Minibinder mutations against hydrogenase expression/formation protein

The target is a bacterial hydrogenase expression/formation protein.

Target sequence: MRSLVLGIGNLLLCDEGVGVHVARLLQQEVLLEDVVILDVGTAFLDALPEIEKADRVIIVDAMQADHAPGSIYRVPFDECVKPECIASLHGFDLSRTLFLAGRDTLPDVVVIGVEPARIDWGVDLSPEVQKMVPSVLDAVKAEIAREQTGAAACSE

Starting binder sequence: LPLTVRLKDGTEVTAYLDDGHLHIILGDSWFILPEPDFDFEDPDRVDFDEVRAFFESFARIIR

The two are predicted to dock like this:
Amino acid sequence: MRSLVLGIGNLLLCDEGVGVHVARLLQQEVLLEDVVILDVGTAFLDALPEIEKADRVIIVDAMQADHAPGSIYRVPFDECVKPECIASLHGFDLSRTLFLAGRDTLPDVVVIGVEPARIDWGVDLSPEVQKMVPSVLDAVKAEIAREQTGAAACSE
Amino acid sequence: LPLTVRLKDGTEVTAYLDDGHLHIILGDSWFILPEPDFDFEDPDRVDFDEVRAFFESFARIIR
Repeated sequence: MRSLVLGIGNLLLCDEGVGVHVARLLQQEVLLEDVVILDVGTAFLDALPEIEKADRVIIVDAMQADHAPGSIYRVPFDECVKPECIASLHGFDLSRTLFLAGRDTLPDVVVIGVEPARIDWGVDLSPEVQKMVPSVLDAVKAEIAREQTGAAACSE
Repeated sequence: LPLTVRLKDGTEVTAYLDDGHLHIILGDSWFILPEPDFDFEDPDRVDFDEVRAFFESFARIIR
């Protein structure tokens, strides 16, 4: 199973860069051949070649869903009612983009969003988000380790 | 202790504390809050209608 982790967001806007910060930390910790980790910043479309190869895509970004700063949201992308809450994908039609990349949909796209405390000029995460980074890292690692149960293995 | 709450649409939500964080499981989605909004270890201080409304706010993130 090929997993792609995409850290997206604007590093110059404090907590809006959380996805990139997480991706960079994961690149230092996760050295698996079936796992690709990209910090794409605000250039999400540059990841399209890797998205086409992936069996699973894990998007890490800031997500404003009106709960306490530092809250973590894990949501299958096709179930997200308000995709505009994902800061770096605002106004972006992921389903159409994947279709133009030669596939109708990816079989498993999940968002791990982090509620920002501060979106303002700055290169550091707020204390509220920074303290939750270990939990975000654990969440991404759990998604990577999660086996997708397809059709039941033949009992024969 | 894990708490299970049934929402108005019949969806079941499970919540539990781990390392001071509130974990919320709702179908294929889950959420982690840095601190619980309610004292789930003291049931006399928990208003069930407020708890249900709180969990309903998470259901609005998904369909």

All structures and mutation effects described here come from computation, and none has been measured in an experiment.

The first design changes the starting binder, the initial template, from E to G at position 35 and I to T at position 61. E35 only grazes target K131, while the helix residue I61 packs against target A65 and Y73 and shares a backbone hydrogen bond with V81. Predicted binding is much weaker, and the binder cannot be placed reliably. A small polar threonine may cover that nonpolar patch poorly, though the glycine could also contribute.

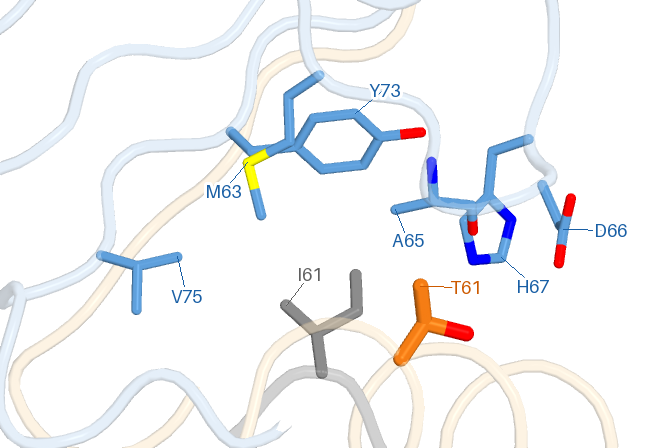
I to T at position 61, overlaid on the template's pose, with the old side chain gray, the new one orange and target residues, including A65 and Y73, blue. Each close-up shows one of several predicted models, with close polar atoms joined by dashes; the discussion ignores those that don't recur across predictions.

The next design has P to E at position 2, H to E at position 21 and L to I at position 26. Of the old residues, only H21 steadily touches the target, at M132. The combination is predicted to be neutral and is not kept. E21 still rests on M132, and binder E35 gains a salt bridge to target K131. The M132 contact apparently does not require histidine.

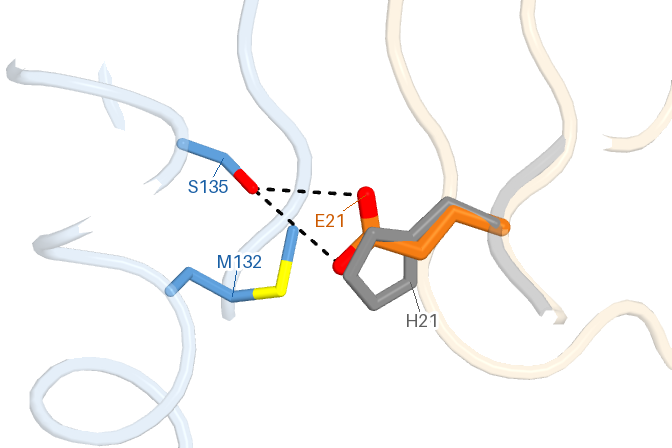
H to E at position 21, beside target M132 and S135.

F to Y at position 31 is paired with I to W at position 61, replacing two residues that lie against target Y73. Computed binding goes down sharply. Y31 keeps its contact, but W61 now meets target M63, A65, V75 and C85, losing Y73 and the backbone bond to V81. Tryptophan may be too bulky to sit as isoleucine does, although its effect is not isolated.

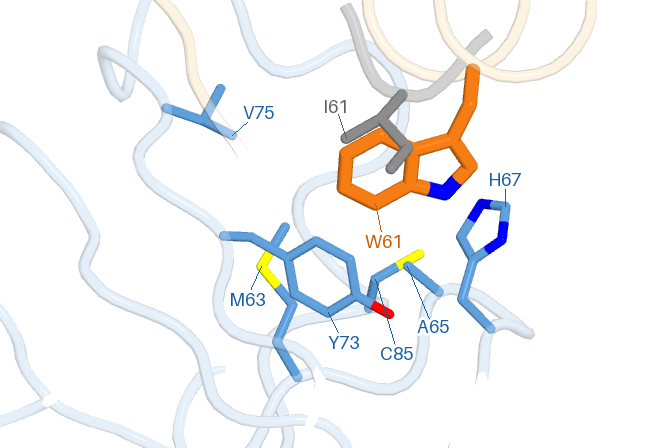
I to W at position 61, among target M63, A65, Y73, V75 and C85.

Another design combines W to N at position 30 with F to S at position 58. The strand residue W30 pairs its backbone with target R74 and touches I72, R74 and A139, while F58 in the binder's helix leans on target H67. It ranks far lower and yields no dependable binding geometry. Losing two aromatic rings probably removes too much packing surface.

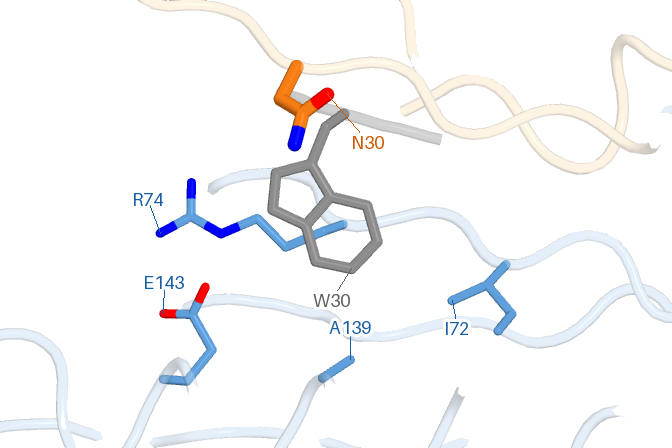
W to N at position 30, overlaid on the template's pose near target I72, R74 and A139.

Next come L to Q at position 17, which has no stable target contact, and W to Y at position 30, the tryptophan against target I72, R74 and A139. Predicted affinity is higher, and this design becomes the template. Y30 retains the backbone bond and packing with R74 but gives up the other two contacts, and Q17 stays off the target. A smaller ring seems sufficient, but the contacts do not explain the gain.

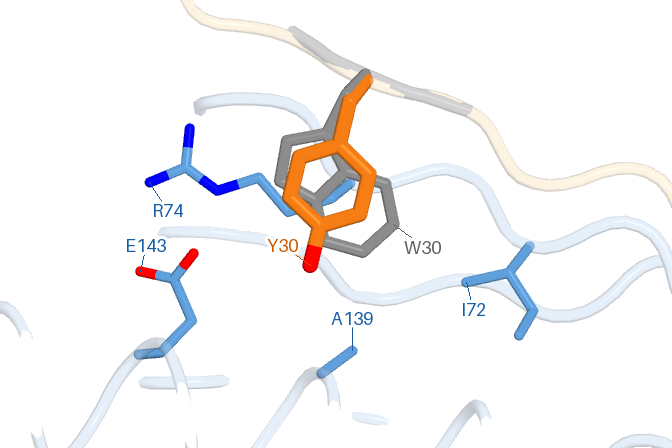
W to Y at position 30, with target I72, R74, A139 and E143.

The following design adds F to L at position 54 and I to V at position 62. F54 has no lasting target contact, whereas I62, just past the helix, touches target V75 and E79. It ranks higher, so both mutations are kept. V62 holds the same partners and L54 brushes target H67. Binder S57 gains a hydrogen bond to H67, and binder F58 reaches target Y73, suggesting that the smaller side chains let the helix settle more snugly.

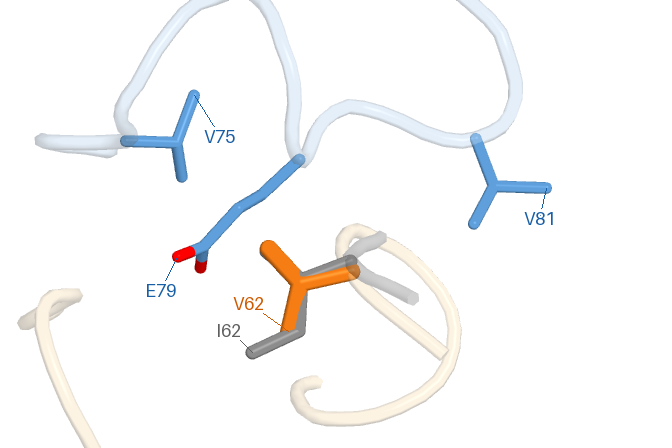
I to V at position 62, near target V75, E79 and V81.

G to R at position 27, V to I at position 46 and I to L at position 61 are made together. The first two are loop sites without steady target partners, and I61 sits on target A65 and Y73. Computed binding goes up, and all three enter the template. L61 preserves that packing and the bond to target V81, R27 and I46 stay unengaged, and binder R63 recovers its original backbone bond to target E79. Leucine's similar size and nonpolar character seem to suit the site, but no single mutation can be credited.

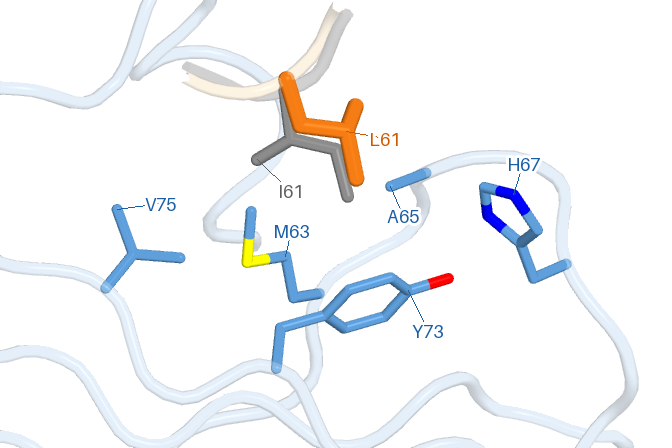
I to L at position 61, with target A65, Y73 and V75.

The next design carries P to R at position 34, F to L at position 58 and R to W at position 63. On the target, P34 touches G70, S71 and M132, F58 covers H67 and Y73, and R63 bonds to and packs against E79. The set is predicted to be strongly deleterious. R34 makes hydrogen bonds to target P69 and S71 but brings its positive charge near K131. L58 loses Y73, and W63 loses the E79 backbone bond. Repulsion and lost contacts plausibly outweigh the new bonds.

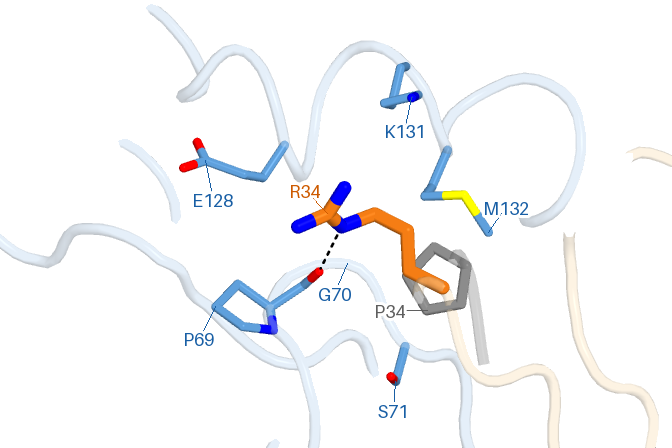
P to R at position 34, among target P69, S71, K131 and M132.

Y to F at position 30, F to R at position 31 and F to S at position 58 alter three rings. Y30 rests on target R74, F31 on target Y73 and V75, and F58 on target H67 and Y73. Predicted affinity is far lower, and the binder shifts. F30 behaves like the tyrosine, but R31 trades V75 for a hydrogen bond to H67, and S58 only skims target Q64 and A65. Lost aromatic packing at positions 31 and 58 is the likelier cause.

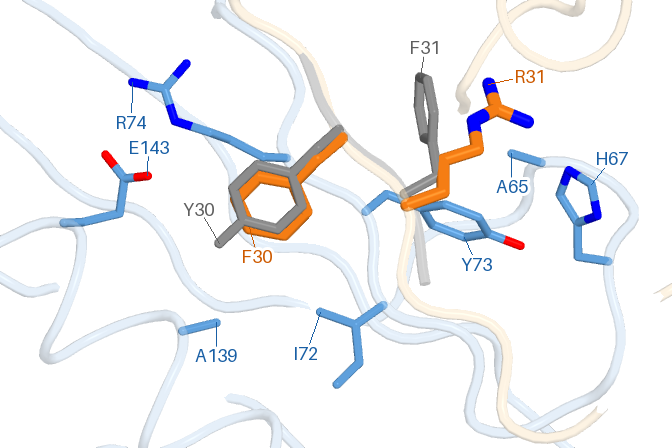
Y to F at position 30 and F to R at position 31, with target H67, Y73 and R74.

D to E at position 28 comes with L to K at position 33. The backbone of D28 bonds to target R74, with its side chain near the similarly negative E79, and L33 lightly touches target A68 and S71. This design ranks much lower. E28 keeps the bond and adds contact with target P76, while K33 remains marginal. These contacts leave the drop unexplained.

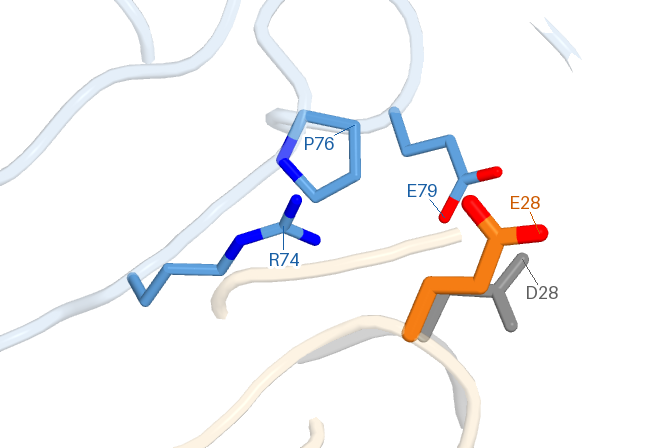
D to E at position 28, near target R74, P76 and E79.

Another pairing is Y to R at position 30 and P to H at position 34. Y30 lies along target R74, and P34 against target G70, S71 and M132. Predicted binding is far weaker, with no trustworthy model of the complex. An arginine could be repelled by R74, and losing proline could loosen the binder's loop.

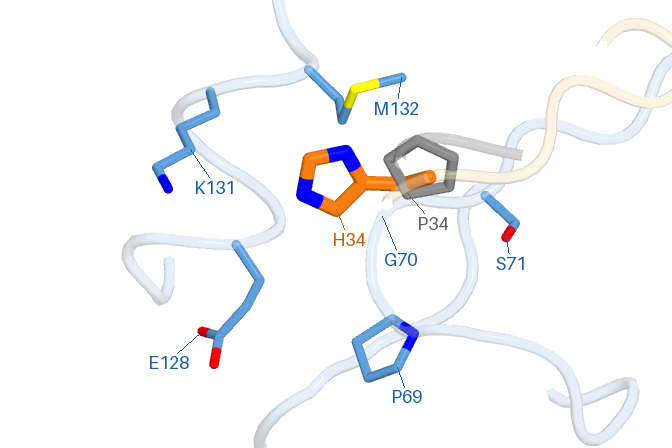
P to H at position 34, with target G70, S71 and M132.

D to Q at position 28 and F to S at position 58 replace the acid near target E79 and the ring on target H67 and Y73. Computed binding goes down steeply, and the binder's placement becomes uncertain. Every design with S58 fares poorly, which points toward the missing ring without clearing the glutamine.

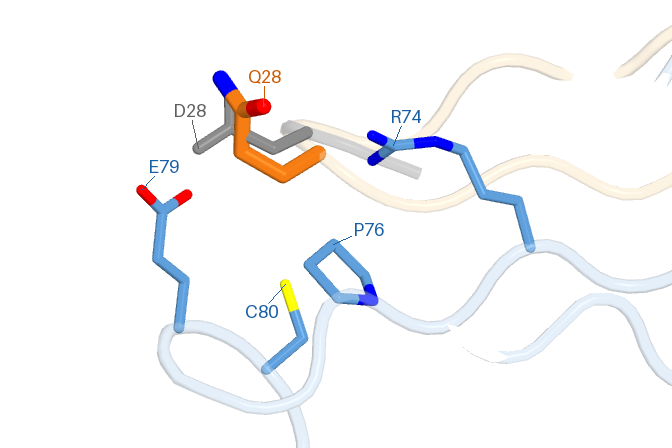
D to Q at position 28, beside target R74, P76 and E79.

The following design has D to N at position 28, again next to target E79, and F to V at position 40, a loop site with no consistent target contact. The pair is predicted to be beneficial and joins the template. N28 keeps the backbone bond to target R74 and now touches and hydrogen bonds to E79, while V40 stays off the interface. A neutral amide may relieve charge repulsion, but V40 could also matter indirectly.

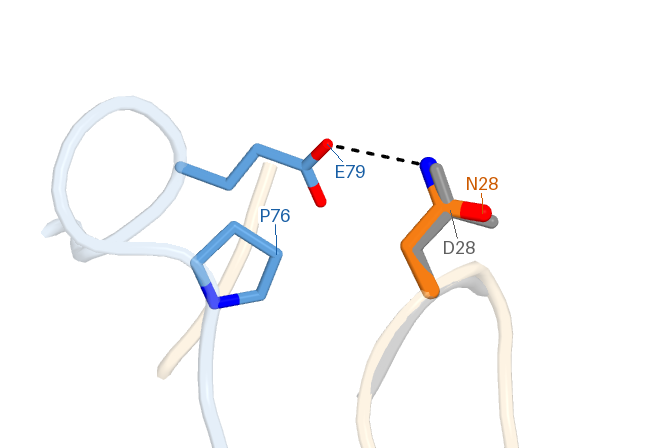
D to N at position 28, with target P76 and E79.

N to D at position 28 then reverts the residue bonded to target E79, alongside F to Y at position 48, a helix site without a steady target partner. Predicted affinity is about unchanged, and the template stays. D28 loses that hydrogen bond and again sits near a like charge. Either asparagine's advantage is small, or Y48 compensates without engaging the target.

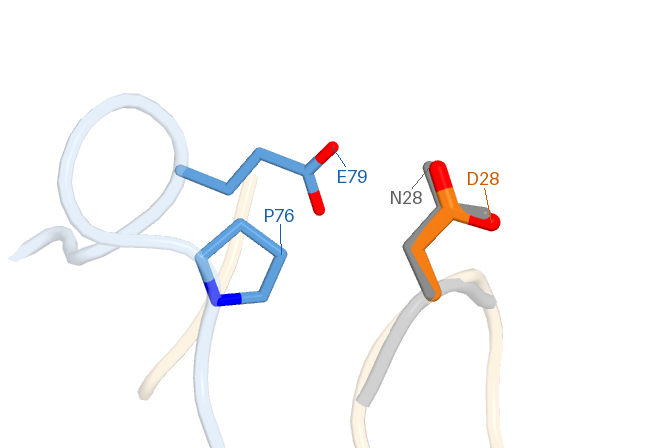
N to D at position 28, with target P76 and E79.

P to L at position 34 is combined with R to K at position 63. P34 sits on target G70, S71 and M132, and R63 pairs its backbone with target E79. The design ranks far lower. L34 still meets G70 and M132 and bonds to S71, while K63 keeps the E79 bond and adds one to target D78. Binder L61, however, loses target Y73, so a subtle change in seating may be responsible.

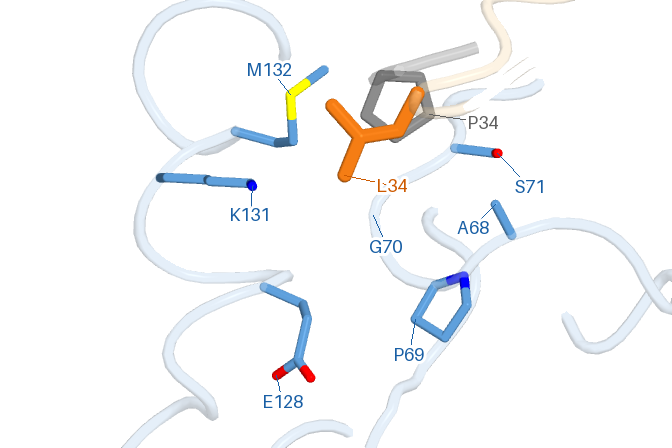
P to L at position 34, near target G70, S71 and M132.

N to D at position 28 is also tried with F to S at position 31. N28 bonds to target R74 and E79, and F31 covers target Y73 and V75. Predicted binding is much weaker, and no reliable complex emerges. Because D28 is tolerated in other designs, losing the F31 ring is the more probable cause.

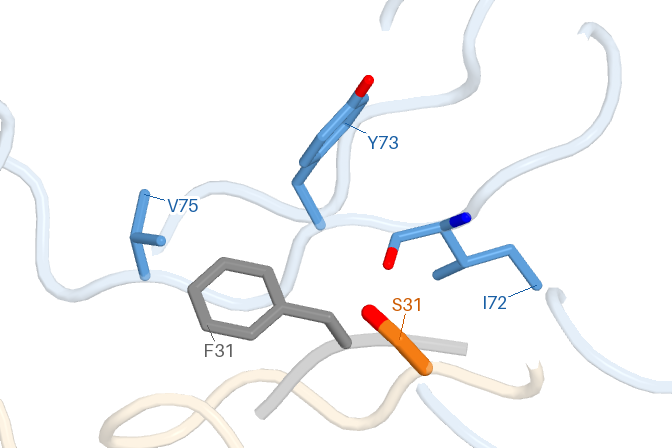
F to S at position 31, overlaid on the template's pose by target I72, Y73 and V75.

The best design overall carries Q17, R27, N28, Y30, V40, I46, L54, L61 and V62, and it ranks far higher than the starting binder.

Final sequence: LPLTVRLKDGTEVTAYQDDGHLHIILRNSYFILPEPDFDVEDPDRIDFDEVRALFESFARLVR

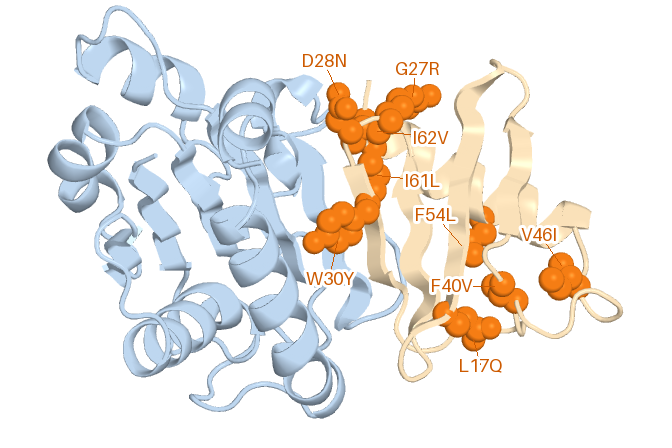
The whole final complex, with the target pale blue, the binder pale orange and side chains that differ from the start as orange spheres.

The predictions favor a binder strand whose backbone pairs with target R74 and I72 through positions 30 and 32, with an aromatic residue such as tyrosine at 30. They favor phenylalanines at 31 and 58 over target Y73, V75 and H67, a medium aliphatic residue at 61 against target A65 and Y73, and proline at 34 beside target G70, S71 and M132. Backbone bonds from 61 and 63 to target V81 and E79 hold the binder's tail. Smaller nonpolar residues at 54 and 62 are favored as a pair, and asparagine at 28 more tentatively. The changes to avoid, all inferred from combined mutations, are small polar or positively charged replacements for the three rings, threonine or tryptophan at 61, loss of proline at 34, and E28 together with K33.